Client: Which surface does this antibody Fv cover on its target, a CcdB family protein from Sphingomonadaceae?

Target: MAQSDVYILMDGGMVVDCQADHFGGIATRLVVPLEPVSQSHRQEPRLNPIFSVNGEDVMLMTQFATAIRAAELRKPIASLDHARLEIISAFDMLLTGV

Starting design: VH: QVQLVQSGAEVKKPGSSVKVSCKASGGSTIGLVISWVRQAPGQGLEWMGWITVLWGTANYAQKFQGRVIITADESSNTAYMELNSLKSEDTAVYYCAKLYVGFDSGSIGSRTIYFEIWGQGTMVTVSS VL: DIVLTQTPLSLPVSLGDQASISCRSSQSLLHSNGNTYLHWYLQKPGQSPKLLIYKVSNRASGVPDRFSGSGSGTDFTLKISRVEAEDLGVYFCSQNDLDRKFTFGAGTKLELK

Computed backbone of the complex, before any changes:
């Protein structure tokens, strides 16, 4: 379980773990949903960047960030570590507007 | 695009069991969720349950709880539906379908879900 | 248990007609998250069902714009502006609740008169 790891939840939903590794001792993780790309859902390119996960384009739904129990994060399927700064930039946009 | 191919038609006696397979291929199988739906001759559609292949844990419609077992083999992207204690009223076409699972405007637990892609169906006939 | 009632059960048409199919639910499908998970499928003769409309009014990929969905609460409608031969078959509405349990309407058969 590492920052930027991508998971499939038990119901089939896809999320990325955005929580820093330093805080791995907390029972929860801050996650953001990854949605299959739909142009009708994109509100802002910086807020909702698009990534490739195992050949599928997915959108980061930053404004729907939430906490879940760490135990719900099993079997990572990919990592978005290469895009970590873009994910942080999306949170900066959400939190500050800049 | 993903395609779903089901096992062939079966003729069964009352009291026996049937196991239908559903293999996914030809596209992205990331986060594959397979649902089972049946259609008796001349009747509508009846949902039976679904499984997230990676997790291997199924959810069942209450009507089928205790009689149906839904399983999956992640390595082959294949789901299975086993229906036990067959009766003549279980005569139907059994479909597997890939669920679309997408985020919507609700909370993290909110999903837009529908039957995106259907297998060809498997006729199961239960007769003495 | 949410029951979906479709009317009519059989809808005879001529090609080029407008067709309208109703789906009524036993309780409101407006969920606390603001969404309505009502979907429409077409099953052509001898084929598996195929998605037409999701979440009341959104056309699935490849579905012609002559198909439109509308409604809210308990009352929903699928309209076909100009029926073509490829549109013949049985139309099902479906719904799911937030627990991802599904029910279907009994179907409406669109057929040539």
């Amino acid at each position: 379980m590492a920052q930027s790891d991508v998971y499939i939840l038990m119901d089939g939903g896809m999320v990325v773990d955005c929580q820093a590794d330093h805080f791995g001792g907390i029972a929860t993780r801050l996650v953001v949903p990854l949605e299959p790309v739909s142009q009708s859902h994109r509100q802002e390119p910086r807020l909702n960047p698009i990534f490739s996960v195992n050949g599928e384009d997915v959108m980061l739904m930053t404004q729907f960030a939430t906490a879940i129990r760490a135990a719900e994060l099993r079997k990572p399927i990919a990592s978005l570590d290469h895009a970590r700064l873009e994910i942080i930039s999306a949170f900066d946009m959400l939190l500050t507007g800049v | 695009q993903v395609q779903l191919v089901q096992s062939g038609a079966e003729v069964k006696k009352p009291g026996s069991s049937v196991k239908v397979s559903c293999k996914a291929s030809g596209g992205s199988t990331i986060g594959l969720v397979i649902s089972w739906v049946r259609q008796a001759p001349g009747q509508g559609l009846e949902w039976m349950g679904w499984i997230t292949v990676l997790w291997g844990t199924a959810n069942y419609a209450q009507k089928f709880q205790g009689r149906v077992i839904i399983t999956a083999d992640e390595s082959s992207n294949t789901a299975y539906m086993e229906l036990n204690s067959l009766k003549s009223e279980d005569t139907a076409v059994y479909y597997c379908a890939k669920l679309y699972v997408g985020f919507d405007s609700g909370s993290i637990g909110s999903r837009t879900i529908y039957f995106e892609i259907w297998g060809q169906g498997t006729m199961v006939t239960v007769s003495s | 248990d949410i029951v979906l009632t479709q009317t009519p059960l059989s809808l005879p048409v001529s090609l080029g007609d407008q067709a309208s199919i109703s789906c009524r639910s036993s309780q409101s499908l407006l969920h606390s998250n603001g969404n309505t998970y009502l979907h429409w499928y077409l099953q052509k003769p001898g084929q598996s069902p195929k998605l037409l409309i999701y979440k009341v009014s959104n056309r699935a990929s490849g579905v012609p714009d002559r198909f439109s969905g509308s409604g809210s609460g308990t009352d929903f409608t699928l309209k076909i502006s100009r029926v073509e031969a490829e549109d013949l078959g049985v139309y099902f509405c479906s719904q799911n609740d937030l627990d991802r349990k599904f029910t279907f309407g009994a179907g409406t058969k669109l057929e040539l008169k």

Consultant: It covers the strand and loop from target I8 to G12, plus nearby patches around P33, E56, F64 and R74. Every structure and outcome here is computed rather than measured. Numbering is sequential along each chain. Binder residues are marked heavy or light, and unmarked residues are the target's.

Client: Say whether heavy G31F with heavy Y100L raises binding.

Consultant: It doesn't; it lowers predicted binding. Heavy F31 reaches M14, P36 and V58, where glycine only grazes I8 and G12. Heavy L100 trades the tyrosine's contact with P36 for Q39, and heavy I108 leaves T66. The starting design remains the baseline.

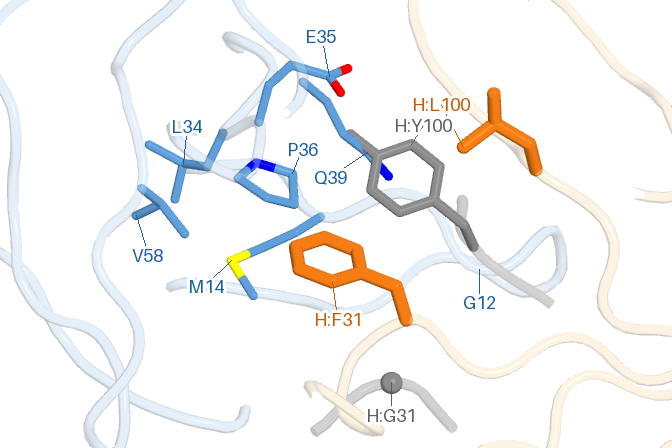
Heavy G31F and heavy Y100L are shown near M14, P36 and Q39, with old side chains gray, new ones orange and target residues blue. These views use one predicted model apiece and draw its polar contacts as dashes; the text goes by what most predictions agree on, which may be fewer bonds.

Client: What would you expect from heavy T57Y with heavy R111P?

Consultant: Expect weaker binding, likely. Heavy Y57 rests on M10 just as threonine does, but heavy P111 gives up the CDR-H3 salt bridge to D11. Losing that charge pair is a plausible cause.

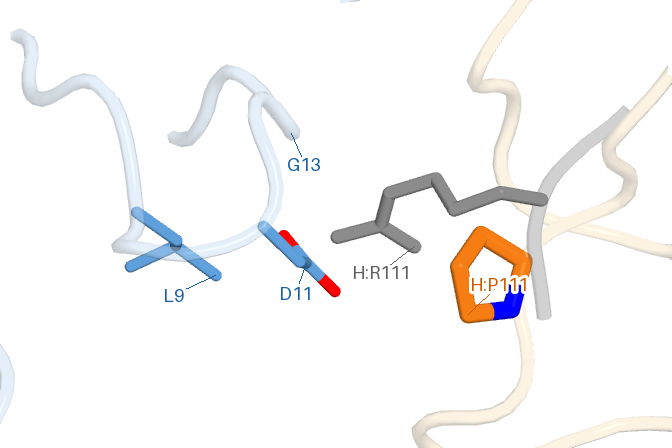
Heavy R111P is shown with L9, D11 and G13.

Client: Tag the variant with heavy L54Y and light R100S: better, worse or tie.

Consultant: Worse, by prediction. Heavy Y54 meets I77 instead of I8 and K75, while light S100 loses both the packing and the salt bridge at D11. Either mutation could be responsible.

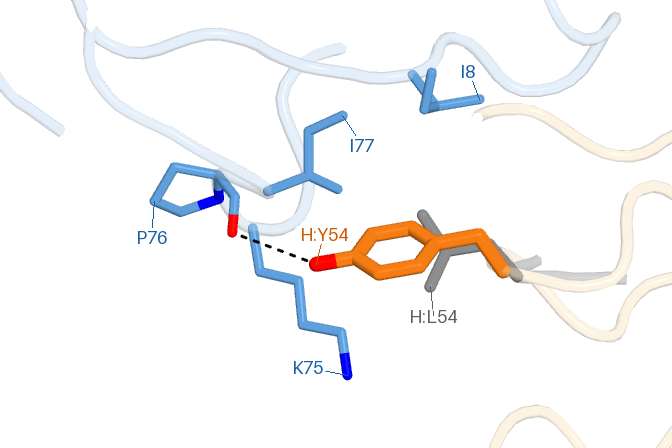
Heavy L54Y is shown with I8, K75 and I77.

Client: Would heavy T57E with heavy Y100K help or hurt the interaction?

Consultant: Help, in the model. Heavy E57 in CDR-H2 keeps the M10 contact and adds a salt bridge to R74. Heavy K100 gives up P36 and only brushes Q39, so the new charge pair seems the likelier contributor, though neither mutation is isolated. Both enter the baseline.

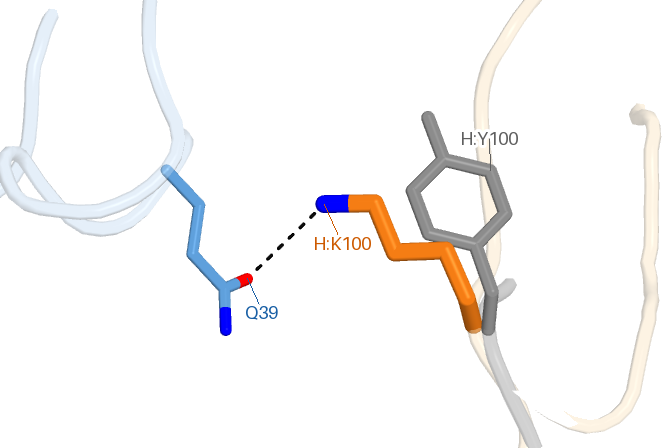
Heavy Y100K is shown near Q39, with the old binder laid onto the new pose.

Client: Does heavy G31L with heavy W50K strengthen or weaken the complex?

Consultant: It greatly weakens the predicted complex. Heavy L31 leans more fully on I8, and heavy K50 replaces the tryptophan's packing against D11 with a hydrogen bond to the M10 backbone. Light R100 loses its D11 salt bridge, perhaps because another positive charge crowds that site.

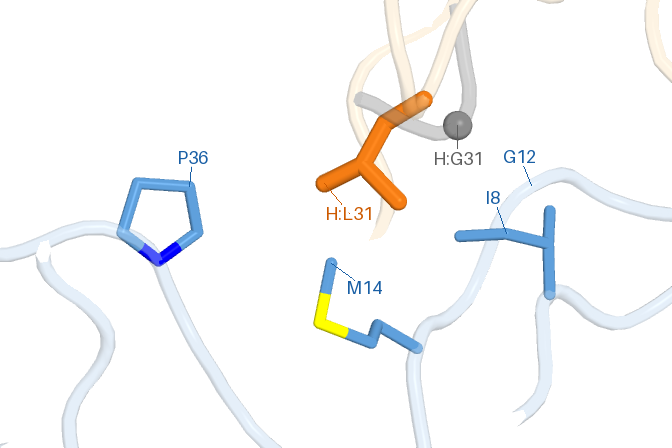
Heavy G31L is shown with I8, G12 and M14.

Client: In the model, does heavy T52S with heavy G102Y tighten or loosen the complex?

Consultant: It tightens the modelled complex, and both mutations join the baseline. Heavy S52 stays against M10 without threonine's hydrogen bond to its backbone, and heavy Y102 only skims E35, where glycine has no steady contact. The benefit may be indirect: heavy L54 and heavy W55 gain contact with K75, and the tryptophan also with L9.

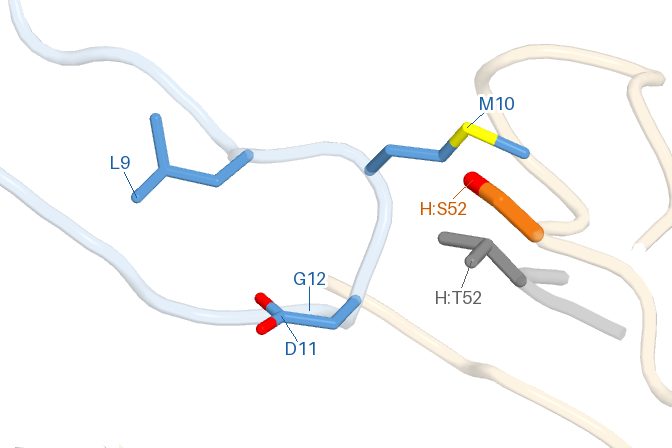
Heavy T52S is shown with L9, M10 and D11.

Client: Say whether heavy Y102V with heavy F103Y raises binding.

Consultant: It doesn't; predicted binding falls. Heavy V102 remains at the edge of E35. Heavy Y103 keeps P33 but exchanges L9 and V15 for F64, which suggests that the added hydroxyl suits the phenylalanine's nonpolar site poorly.

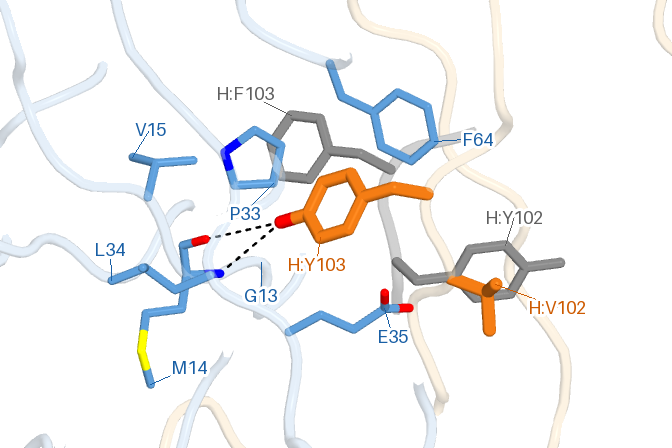
Heavy Y102V and heavy F103Y are shown with V15, P33, E35 and F64.

Client: What would you expect from heavy S52P with heavy G109A?

Consultant: Expect much weaker binding. Heavy P52 nearly loses M10, and heavy A109 loses glycine's backbone hydrogen bond to T66. Both mutations restrict the backbone, possibly in loops that need the freedom.

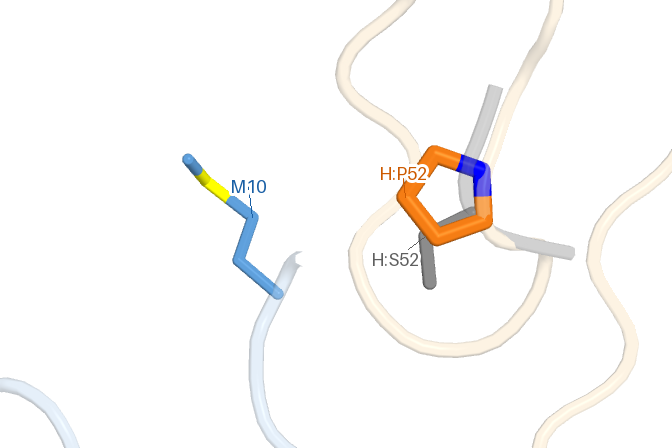
Heavy S52P is shown beside M10.

Client: Is heavy Y102R with heavy I108G better, worse or a tie?

Consultant: Better, as computed, so both are carried forward. Heavy R102 grazes Q39 as well as E35, while heavy G108 gives up isoleucine's packing against A67. Nearby, heavy F103 gains G13 and heavy S105 gains F64. CDR-H3 may settle more comfortably, but the mutated residues' own contacts explain little.

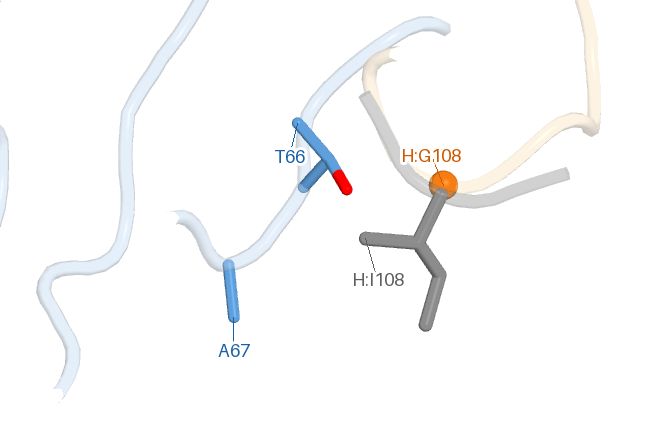
Heavy I108G is shown with T66 and A67.

Client: Would heavy K100Q with heavy S105Q help or hurt?

Consultant: Neither, really; predicted binding is about the same, and the baseline stays. Heavy Q100 hydrogen-bonds to Q39, as the lysine now does, and heavy Q105 keeps serine's contact with F64. Extra hydrogen bonds from the loop to Q39 bring no clear gain.

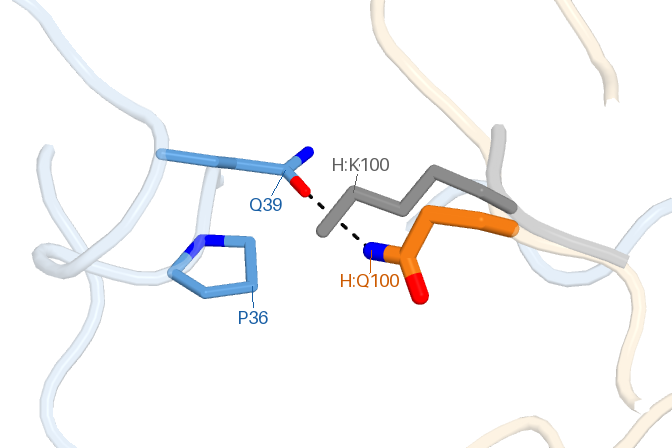
Heavy K100Q is shown with P36 and Q39.

Client: Does heavy S52L with heavy L54R strengthen or weaken the complex?

Consultant: It weakens it sharply in the prediction. Heavy L52 reaches I8 as well as M10, and heavy R54 leaves I8 and K75 for I77. Heavy W55 loses L9, M10 and its hydrogen bond to the I8 backbone, so the larger neighbours may be dislodging it.

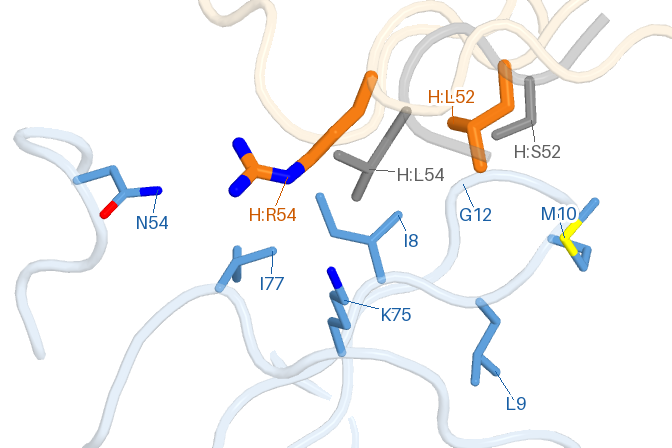
Heavy S52L and heavy L54R are shown with I8, M10, K75 and I77.

Client: Does heavy G31L with heavy I113F tighten or loosen the modelled complex?

Consultant: It loosens the modelled complex greatly. Both positions go from glancing contact to fuller packing, heavy L31 against I8, M14 and P36, and heavy F113 against D11. Yet heavy L54 loses K75 and heavy W55 loses L9. The added bulk may push CDR-H2 out of place.

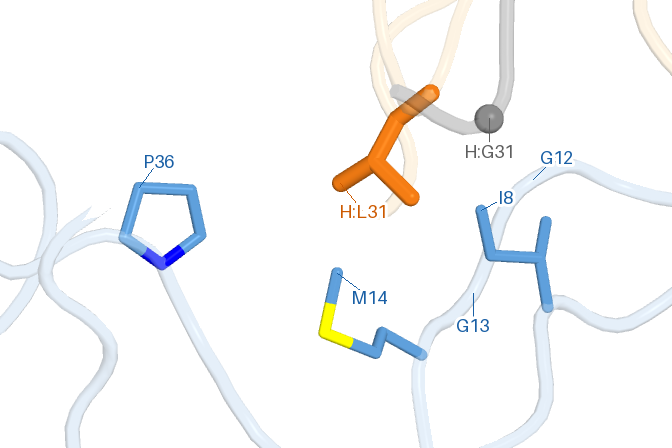
Heavy G31L is shown with I8, M14 and P36.

Client: Say whether heavy F103V with heavy G108D raises binding.

Consultant: It doesn't; computed binding drops steeply. Heavy V103 lies against P33, E35 and F64 but no longer reaches L9, G13 or V15, probably being too short. Heavy D108 adds a charge near T66 with no salt bridge, and heavy S105 loses F64.

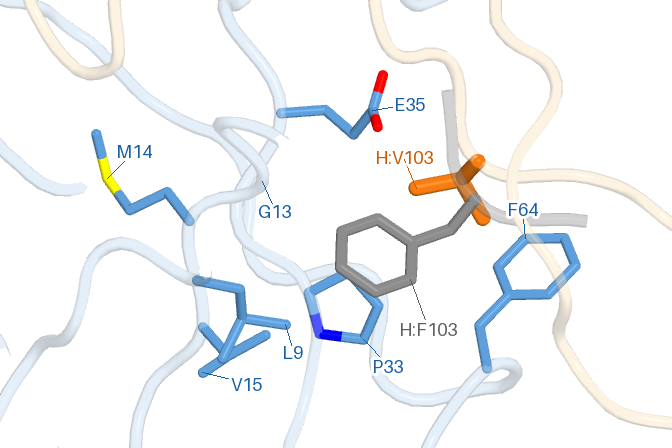
Heavy F103V is shown with L9, G13, V15 and P33.

Client: What would you expect from heavy S52T with heavy R102G?

Consultant: Expect far weaker binding. Heavy T52 regains the hydrogen bond to the M10 backbone, but heavy W50 loses M10, heavy V33 loses D11 and heavy L54 loses K75. Heavy G102 still skims E35, though not Q39. The restored bond apparently cannot offset these changes.

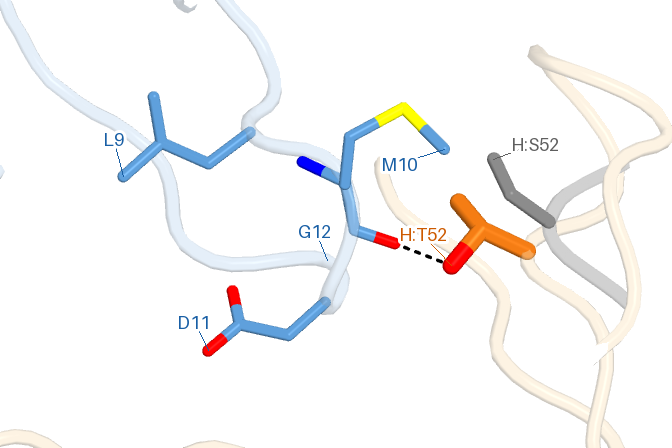
Heavy S52T is shown with M10, D11 and G12.

Client: Tag heavy F103Y with heavy S105E: better, worse or tie.

Consultant: Worse, by a large predicted margin. Heavy Y103 keeps its backbone hydrogen bond to E35 but abandons L9, G13 and V15, again suggesting a poor fit for the hydroxyl. Heavy E105 still meets F64, while heavy G109 loses its bond to T66.

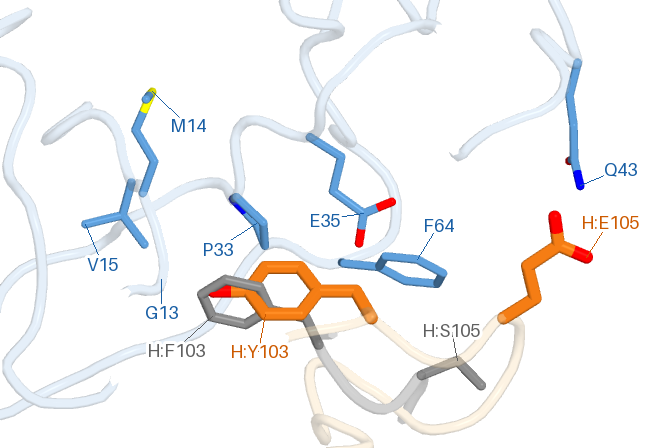
Heavy F103Y and heavy S105E are shown with V15, P33, E35 and F64.

Client: Would heavy F103Y with heavy G109T help or hurt?

Consultant: Hurt badly, the model predicts. The tyrosine again leaves L9, G13 and V15 for F64, and heavy T109 touches T66 without glycine's backbone hydrogen bond. Heavy R111 also slips off L9.

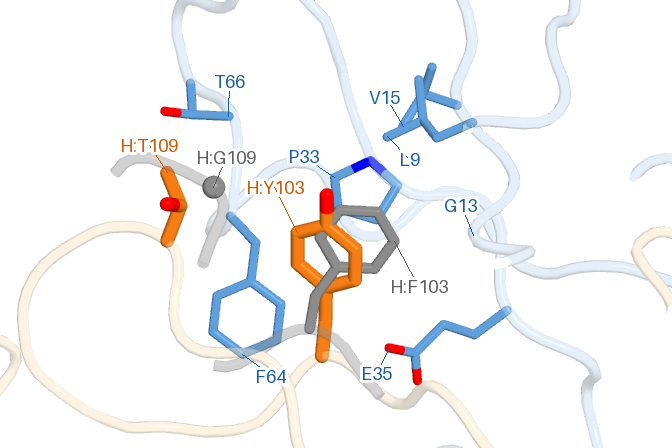
Heavy F103Y and heavy G109T are shown with L9, P33, F64 and T66.

Client: Does heavy S52T with heavy K100Y strengthen or weaken the complex?

Consultant: It weakens the predicted complex. Heavy T52 bonds to the M10 backbone in place of serine's packing, and heavy Y100 loses the hydrogen bond to Q39. Heavy L54 loses K75 once more, hinting that threonine's extra methyl shifts CDR-H2.

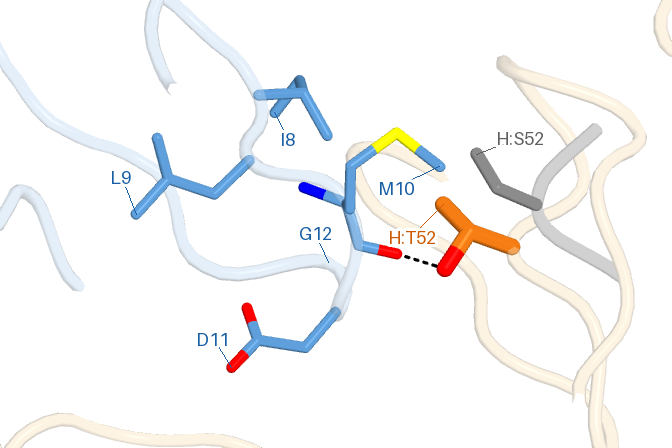
Heavy S52T is shown with I8, L9 and M10.

Client: In the model, does heavy V33S with heavy W55N tighten or loosen the complex?

Consultant: It loosens the modelled complex greatly. Heavy S33 swaps packing against D11 for a hydrogen bond to its backbone. Heavy N55 retains only M10, losing L9, R74, K75 and the bond to I8. A small amide probably cannot replace the broad indole ring.

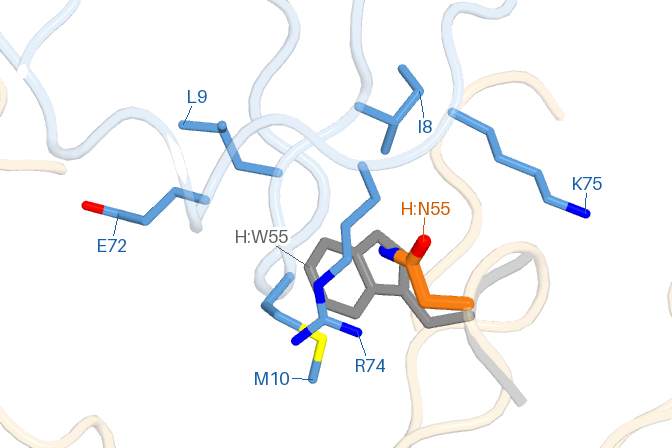
Heavy W55N is shown with I8, L9, M10, R74 and K75.

Client: Which design comes out best overall?

Consultant: The one carrying the heavy-chain mutations T52S, T57E, Y100K, G102R and I108G. It is predicted to bind far better than the start, with a confidently modelled interface.

Final design: VH: QVQLVQSGAEVKKPGSSVKVSCKASGGSTIGLVISWVRQAPGQGLEWMGWISVLWGEANYAQKFQGRVIITADESSNTAYMELNSLKSEDTAVYYCAKLKVRFDSGSGGSRTIYFEIWGQGTMVTVSS VL: DIVLTQTPLSLPVSLGDQASISCRSSQSLLHSNGNTYLHWYLQKPGQSPKLLIYKVSNRASGVPDRFSGSGSGTDFTLKISRVEAEDLGVYFCSQNDLDRKFTFGAGTKLELK

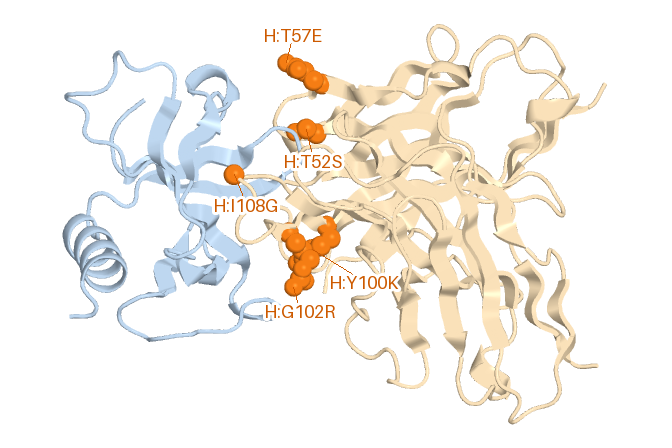
The final complex is shown with the target pale blue, the binder pale orange and side chains that differ from the start as orange spheres.

Client: So what does this target want from a binder?

Consultant: The predictions favor two aromatic anchors: heavy W55 across L9, M10, R74 and K75, and a phenylalanine at heavy 103 against L9, G13, V15 and P33. Around them they favor matched charges, with heavy R111 and light R100 at D11, the former also at E72, and heavy E57 at R74. Nonpolar heavy V33, heavy W50 and heavy L54 complete the packing, and lysine or glutamine at heavy 100 can bond to Q39.

They also favor small residues in the loops: serine at heavy 52 and glycine at heavy 31, 108 and 109. The mutations come in pairs, so each single-position preference is an inference. On that basis, avoid bulk at heavy 31, tyrosine or valine at heavy 103, removing the arginines at D11, and new contacts that come at the expense of either aromatic anchor.